# Side-chain requirements for a minibinder against FlgN

The binding site on the flagellar export chaperone FlgN from Actinomycetota poses a problem of mixed chemistry. Its helices expose leucine, valine and methionine among charged and polar side chains, so a binder must cover nonpolar surface without burying charges that have no partner. The starting design, a 92-residue minibinder, meets this surface with its first and third helices and a loop. All structures and binding effects described here are computed, and none has been measured.

Target sequence: MRLREVSDILWRERRLLELLQFKLTEEQLLVAAGRVRWLPSATREVELIMIELQRAELTRAVAVDELAIDLGLVPNPSLAELAAAAPDPWNGVFERHRHALDVAVVEVNALADESHRLLACKVDDIRAALQKVEATT

Starting binder sequence: MSKKKKIKKRIKKILKKADKEFEIIEEIVEEIEEEPEEEDDDNEDPKIEKIVPKFNDPPFRPKLIEWFIDLSEAYVELLLVFEILIEALEED

The two are predicted to dock like this:
């Protein structure tokens, strides 16, 4: 049944977002500690999770469109619209997915913002070091 | 051009690239609050399929992560090239 298929895809997205939070946190710690040797590997792991998350989002889009037909919804409904239209107990299942995804996305976005701020500081450190080298040579 | 001068020029080029990435990221963070209004579906951004499926339900911001990846790569390159510069200065 399409309700379960969509729910399984949403579970996979939740697990990928949790892993993304972990890998972003790992990279932040490596940047803060100046452990440059490991940064390419950490960045590659983040990239791979982004690829998998994008694939899961595409899979969700297809499955949601098929489910929308079954529920009498217009194409491409939001998770809130799916939850409202889904029969018991699936309405509760989708609301819990929606809430968990919202929390995870807020946390991922916050980690990414923090990482950019940290990298800006590190780049500025290099700029200052270069200026010192130019002044003494 | 001397070896040290070539290395310094490369570092400055990477710094310029990183500055552009930071500027782009700040614009995206500001846009996120107002973006999800309507050009959904049928949206035919001139790209092919790398156009967003709907990463904004919930509003996930994959471009923020993609530019973080680019920035991290630029930072690693900066560190490596700067280390080469320091080594070249110490040989003298």
């Amino acid at each position: 049944m399409r309700l379960r298929e969509v729910s399984d895809i949403l579970w996979r997205e939740r697990r990928l977002l949790e892993l993304l939070q972990f890998k972003l946190t790992e990279e932040q710690l490596l940047v803060a500690a100046g452990r440059v040797r490991w940064l390419p590997s950490a960045t590659r792991e983040v990239e791979l999770i982004m690829i998998e998350l994008q694939r899961a989002e595409l899979t969700r889009a297809v499955a949601v469109d098929e489910l929308a037909i079954d529920l009498g919804l217009v194409p491409n409904p939001s998770l809130a619209e799916l939850a409202a239209a889904a029969p018991d107990p699936w309405n509760g299942v989708f609301e819990r997915h929606r809430h968990a995804l919202d929390v995870a996305v807020v946390e991922v976005n916050a980690l990414a913002d923090e990482s950019h701020r940290l990298l800006a500081c590190k780049v500025d450190d290099i700029r200052a070091a270069l200026q010192k080298v130019e002044a003494t040579t | 051009m001397s070896k040290k001068k070539k290395i310094k020029k490369r570092i400055k080029k990477i710094l310029k690239k990183a500055d552009k990435e930071f500027e782009i990221i700040e614009e995206i963070v500001e846009e996120i609050e107002e973006e999800p209004e309507e050009e959904d579906d049928d949206n035919e951004d001139p790209k092919i399929e790398k156009i967003v499926p709907k990463f904004n339900d919930p509003p996930f911001r994959p471009k923020l992560i993609e530019w973080f990846i680019d920035l991290s790569e630029a930072y690693v390159e900066l560190l490596l090239v700067f280390e080469i510069l320091i080594e070249a200065l110490e040989e003298d």

Every mutation is in the binder. Each mutant is built on and compared with the template, the best design so far, and only a predicted gain is carried forward.

## 1. Phenylalanine 68 to tyrosine

Mutating phenylalanine 68 to tyrosine in helix 3 is predicted to be neutral. The ring keeps its target neighbours, including Leu24, His116 and Leu119, and adds a hydrogen bond to target Glu27. That bond may only repay the cost of desolvating the hydroxyl.

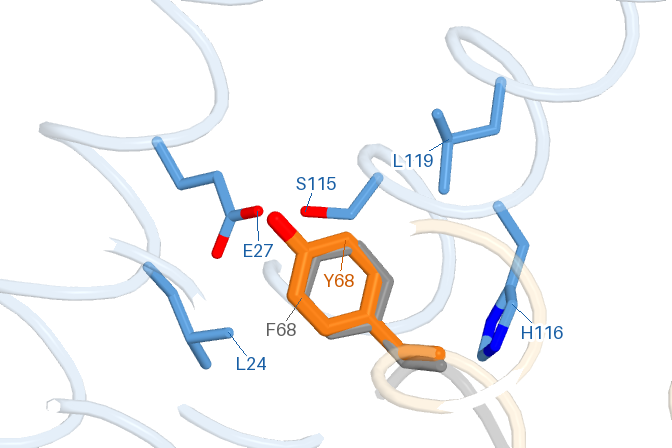
Phenylalanine 68 (gray) to tyrosine (orange), with target Leu24, Glu27, Ser115, His116 and Leu119 (blue). Each close-up shows one of several predicted models, with close polar atoms joined by dashes; a bond that most other predictions lack is treated as absent in the text.

## 2. Isoleucine 86 to valine, leucine 89 to tyrosine

Isoleucine 86 to valine with leucine 89 to tyrosine leaves predicted binding about the same. Valine gives up a marginal contact with target Val133, while tyrosine rests against it as leucine does. This end of helix 3 appears tolerant of size changes.

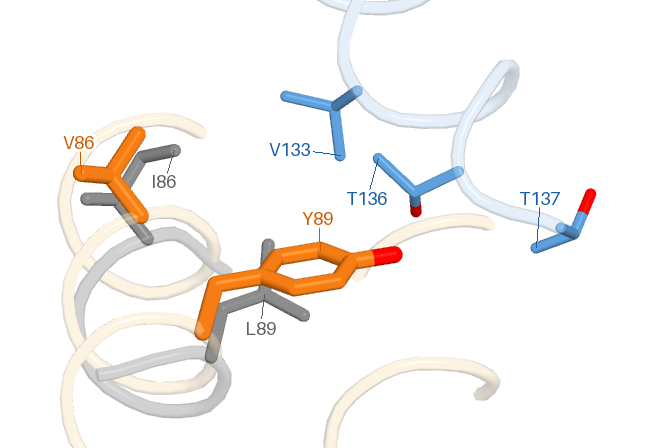
Isoleucine 86 to valine and leucine 89 to tyrosine, with target Val133, Thr136 and Thr137.

## 3. Phenylalanine 22 to arginine, isoleucine 69 to lysine

Phenylalanine 22 to arginine with isoleucine 69 to lysine gives a large predicted loss. In the template, Phe22 of helix 1 covers target Leu119, Ala120 and Val123, and Ile69 of helix 3 meets target Thr43, Val46 and Glu47. The mutant cannot be placed reliably on FlgN. Burying charge is a plausible cause, but neither mutation is isolated.

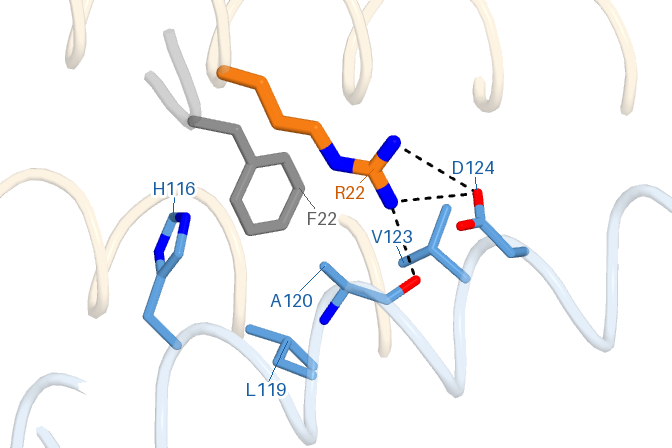
Phenylalanine 22 to arginine, with target Leu119, Ala120 and Val123.

## 4. Aspartate 41 to threonine, lysine 50 to arginine

Together, aspartate 41 to threonine in a loop and lysine 50 to arginine in helix 2 are predicted to be neutral. Neither position holds a stable target contact before or after, which probably explains the indifference.

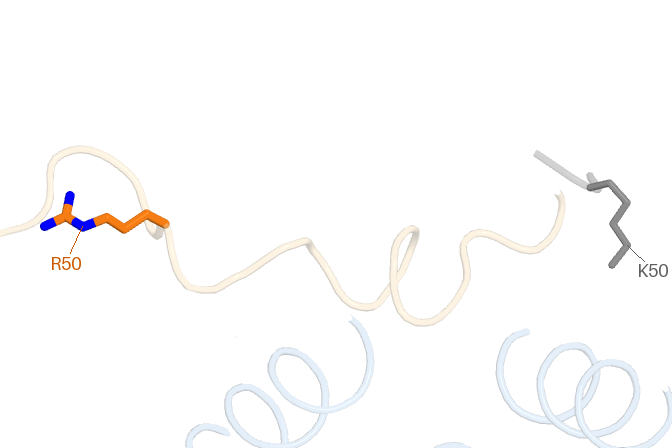
Lysine 50 to arginine, with the old binder overlaid on the new pose and no target residue near enough to draw.

## 5. Proline 53 to isoleucine

Proline 53 to isoleucine brings no appreciable predicted change. The loop proline only grazes the target, whereas isoleucine lies against target Gln54 and Glu57. Such polar partners may offer little hydrophobic reward, and binder Leu78 meanwhile loses contact with target Val123.

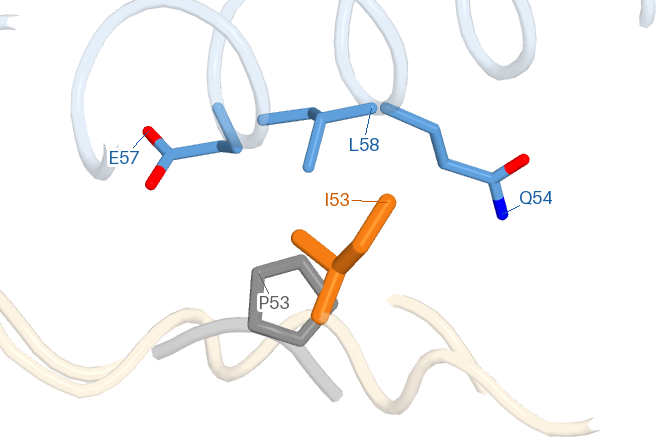
Proline 53 to isoleucine, with target Gln54, Glu57 and Leu58.

## 6. Isoleucine 69 to arginine

The isoleucine 69 to arginine mutant is predicted to bind more weakly. Although target Glu47 could in principle form a salt bridge, no dependable bound arrangement emerges. Isoleucine's compact fit against target Thr43, Val46 and Glu47 seems to matter more than complementary charge.

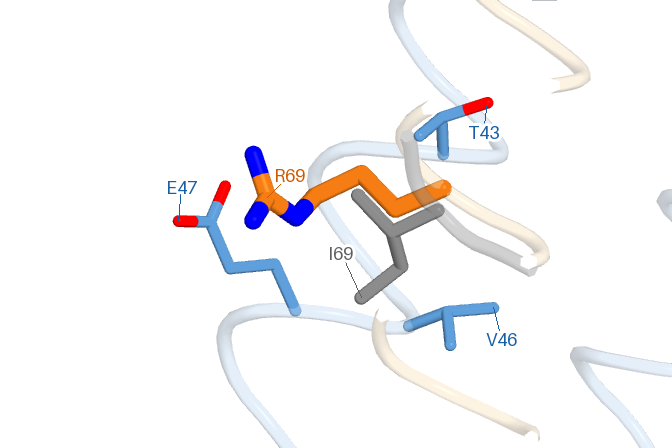
Isoleucine 69 to arginine, with target Thr43, Val46 and Glu47.

## 7. Isoleucine 69 to tyrosine

Isoleucine 69 to tyrosine is predicted to be strongly deleterious. The modelled complex is too uncertain to assign new contacts. Since tyrosine is uncharged, charge alone cannot explain this position's sensitivity; a rigid ring may fit poorly where a branched aliphatic chain sits well.

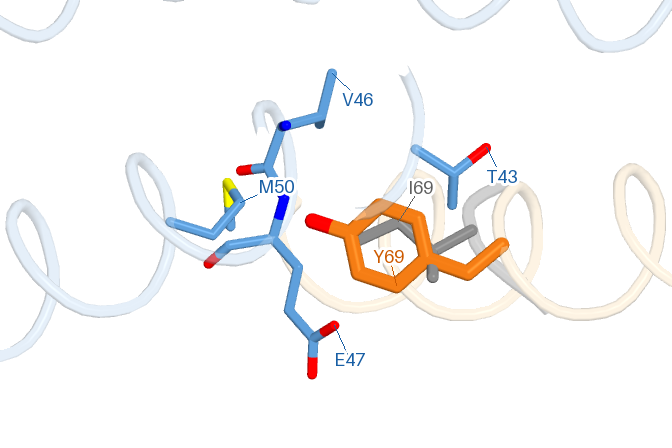
Isoleucine 69 to tyrosine, with target Thr43, Val46, Glu47 and Met50.

## 8. Isoleucine 69 to threonine, leucine 78 to valine

Combining isoleucine 69 to threonine with leucine 78 to valine produces a large predicted loss, without a trustworthy binding mode. Threonine keeps isoleucine's branching but is smaller and polar, and valine shortens a helix 3 side chain that reaches target Val123 and Ile126. Either could erode nonpolar packing.

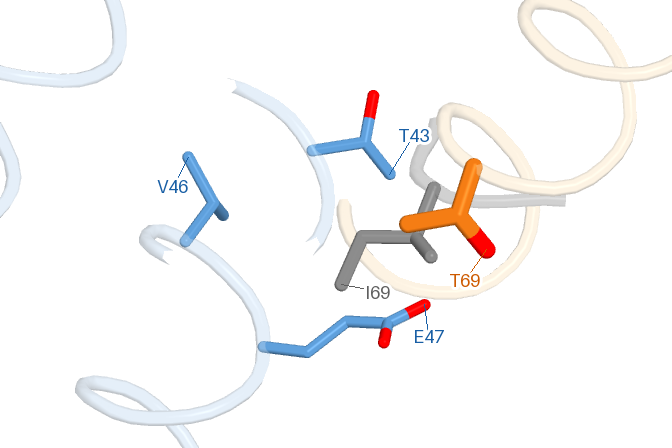
Isoleucine 69 to threonine, with target Thr43, Val46 and Glu47.

## 9. Phenylalanine 55 to tyrosine, leucine 89 to proline

Phenylalanine 55 to tyrosine with leucine 89 to proline is predicted to be neutral. The loop ring exchanges packing against target Gln54 and Glu57 for a hydrogen bond to that glutamate and contact with target Arg60. Proline lets go of target Val133, and binder Asp57 loses its hydrogen bonds to the target, so gains and losses may cancel.

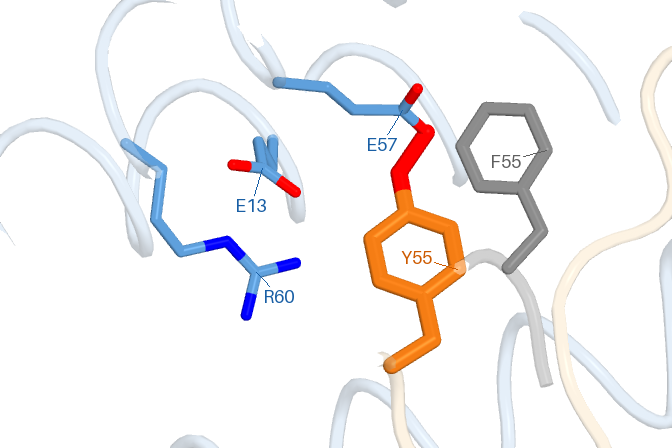
Phenylalanine 55 to tyrosine, with the old binder overlaid on the new pose beside target Glu13, Glu57 and Arg60.

## 10. Arginine 61 to lysine, leucine 85 to methionine

Arginine 61 to lysine with leucine 85 to methionine yields a predicted loss. In the template, loop residue Arg61 leans on target Asn109, and Leu85 of helix 3 skims target Leu130 and Val133. The mutant's placement is uncertain, and these modest contacts do not explain the result.

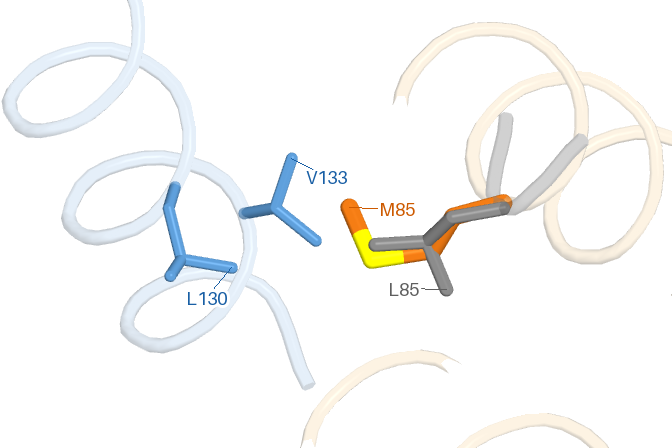
Leucine 85 to methionine, with target Leu130 and Val133.

## 11. Glutamate 66 to tryptophan

Glutamate 66 to tryptophan in helix 3 is predicted to be beneficial. Glutamate has no lasting target contact, whereas the indole lies across target Glu47 and Met50. Covering more of the methionine, and removing a negative charge near an acidic residue, plausibly outweigh the lost hydrogen bond from binder Ser72 to target Thr43. This mutant becomes the template.

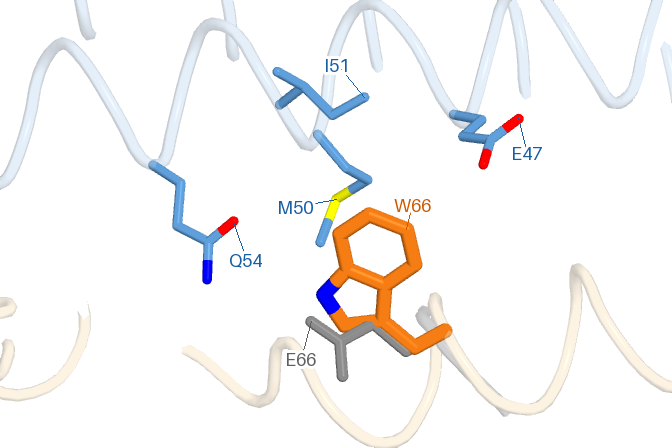
Glutamate 66 to tryptophan, with target Glu47, Met50, Ile51 and Gln54.

## 12. Leucine 79 to valine, leucine 89 to valine

With leucine 79 to valine and leucine 89 to valine, the design is predicted to bind more tightly. Val79 keeps target Val36 but releases target Ile126, and Val89 only brushes target Val133. Elsewhere, binder Ser72 regains its hydrogen bond, and binder Arg61 gains packing against target Asn109 and a salt bridge to target Asp113. Smaller side chains may let helix 3 settle better. Both enter the template.

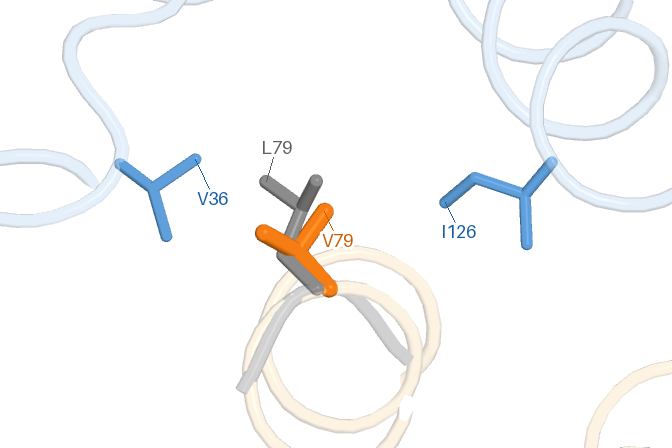
Leucine 79 to valine, with target Val36 and Ile126.

## 13. Aspartate 19 to arginine, arginine 61 to alanine

Aspartate 19 to arginine with arginine 61 to alanine is predicted to be neutral. Position 19 in helix 1 switches its salt bridge from target Arg127 to target Glu134, which loses its pairing with binder Lys12. Alanine forfeits the bonds to target Asn109 and Asp113, suggesting that they are dispensable or compensated.

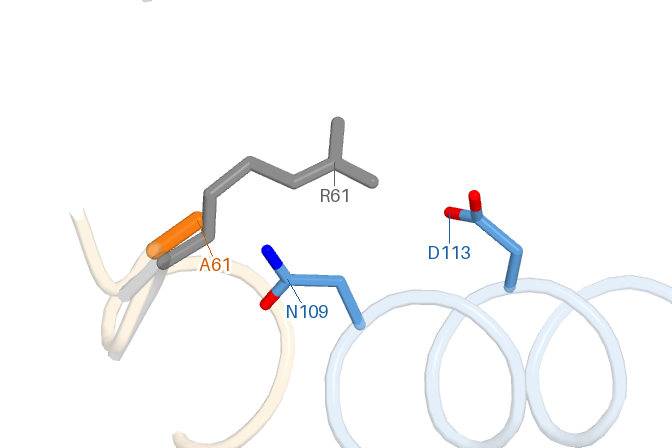
Arginine 61 to alanine, with target Asn109 and Asp113.

## 14. Arginine 61 to lysine, leucine 85 to phenylalanine

After arginine 61 to lysine and leucine 85 to phenylalanine, predicted binding is essentially unchanged. Lysine still touches target Asn109 but lacks the salt bridge, while phenylalanine covers target Leu130 and Val133 more fully than leucine. The effects may be small or may offset each other.

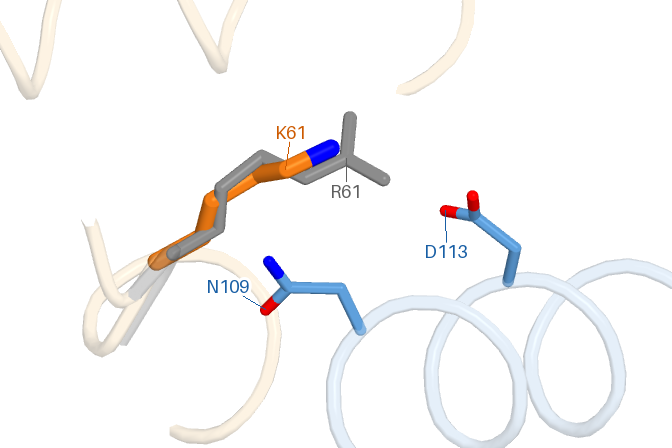
Arginine 61 to lysine, with target Asn109 and Asp113.

## 15. Arginine 61 to glutamate, tyrosine 75 to leucine

Arginine 61 to glutamate with tyrosine 75 to leucine is predicted to be strongly deleterious. Glutamate loses the bonds to target Asn109 and Asp113. In helix 3, Tyr75 spans target Leu39, Leu119, Lys122 and Ile126, of which leucine retains only Leu119 and Lys122. Because mutant 13 tolerates losing arginine, the missing ring is the likelier cause.

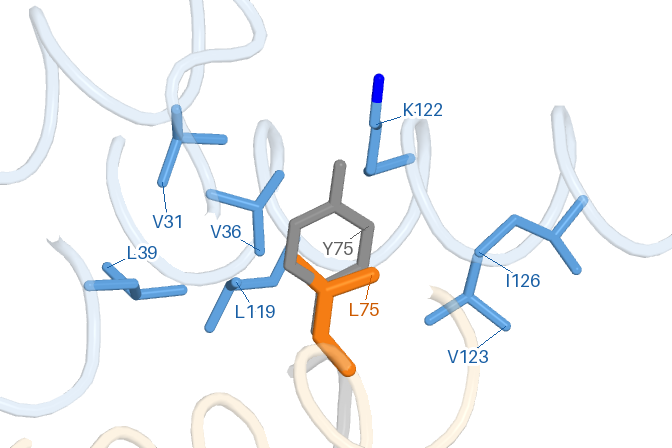
Tyrosine 75 to leucine, with target Leu39, Leu119, Lys122 and Ile126.

## 16. Phenylalanine 55 to lysine, proline 62 to lysine

Phenylalanine 55 to lysine with proline 62 to lysine gives neither a predicted gain nor a loss. Position 55 leaves target Glu57, while Lys62, early in helix 3, forms a salt bridge with it and touches target Met50. One interaction seems to replace another.

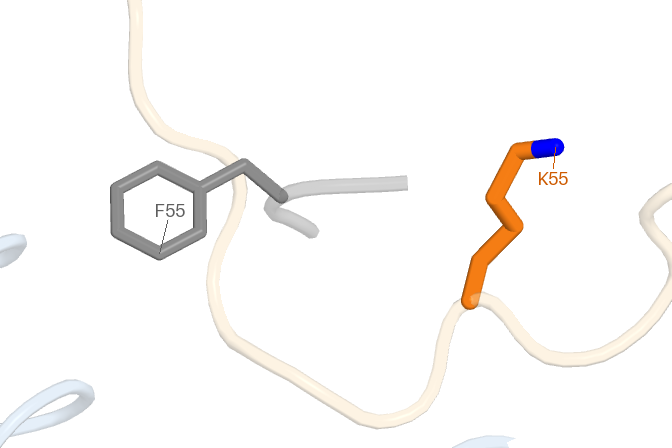
Phenylalanine 55 to lysine, with the old binder overlaid on the new pose and no target residue within drawing range.

## 17. Arginine 61 to glutamate, phenylalanine 68 to leucine

Arginine 61 to glutamate with phenylalanine 68 to leucine brings a predicted gain. Glu61 has no stable target contact. Leu68 leaves target Leu24, Glu27 and Leu119 and sits against target Ala112, Ser115 and His116, while binder Leu64 loses its backbone hydrogen bond to that histidine. The contacts do not readily explain the gain, though leucine may fit with less strain. Both mutations join the template, and the tolerance of Glu61 further implicates position 75 in mutant 15.

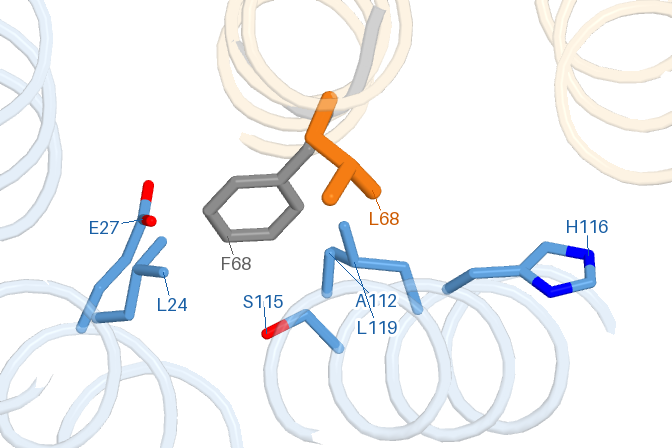
Phenylalanine 68 to leucine, with target Leu24, Glu27, Ala112, Ser115, His116 and Leu119.

## 18. Phenylalanine 22 to leucine, glutamate 73 to tyrosine

Phenylalanine 22 to leucine with glutamate 73 to tyrosine is predicted to be beneficial. Leu22 stays nonpolar but retains only target Ala120. In helix 3, Glu73 scarcely reaches target Thr43, whereas tyrosine lies against target Pro40 and Thr43 and hydrogen bonds to target Glu47. A neutral donor probably suits that acidic neighbour better, although the mutations are not tested separately. Both are kept.

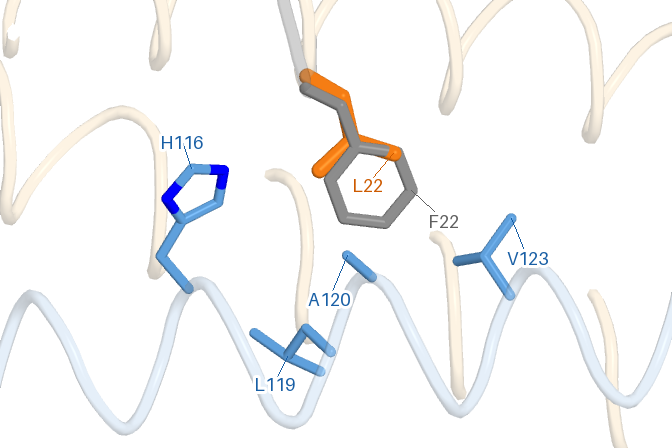
Phenylalanine 22 to leucine, with target His116, Leu119, Ala120 and Val123.

## What FlgN asks of a binder

Mutant 18 is the best design overall and is predicted to bind far more tightly than the start, with a confidently modelled interface. Its new residues are Leu22, Glu61, Trp66, Leu68, Tyr73, Val79 and Val89.

Final binder sequence: MSKKKKIKKRIKKILKKADKELEIIEEIVEEIEEEPEEEDDDNEDPKIEKIVPKFNDPPFEPKLIWWLIDLSYAYVELVLVFEILIEAVEED

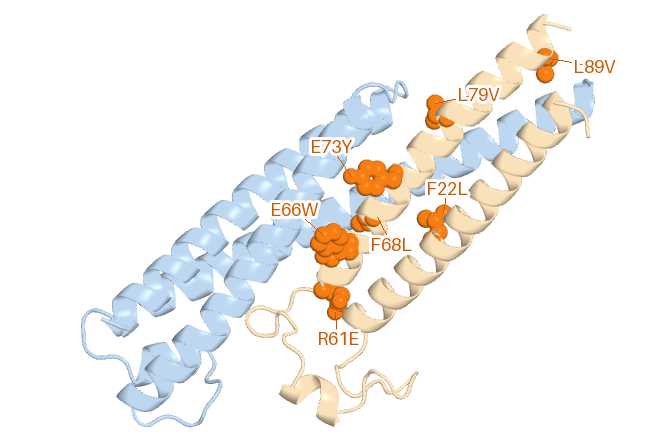
The final complex, with FlgN pale blue, the binder pale orange and side chains that differ from the start as orange spheres.

The predictions favor an interface centred on binder helix 3, with isoleucine at 69 against target Thr43 and Val46, and probably an aromatic ring at 75 bridging target Leu39 and Leu119. Near target Glu47, they favor aromatic hydrogen-bond donors over glutamate: tryptophan at binder position 66 and, less certainly, tyrosine at 73. Moderate aliphatic side chains suit binder positions 22, 68 and 79, on the evidence of paired mutations. Binder Pro58, Phe60 and Phe82 supply further nonpolar packing, and binder Ser72 bonds to target Glu27 and Thr43, although none is varied here.

Binder positions 55, 61 and 89 accept diverse chemistry, and added peripheral contacts often bring no predicted benefit. The predictions disfavor charge or a bulky ring at 69 and, more tentatively, a small polar residue there, charge at 22, or a smaller side chain at 75 or 78.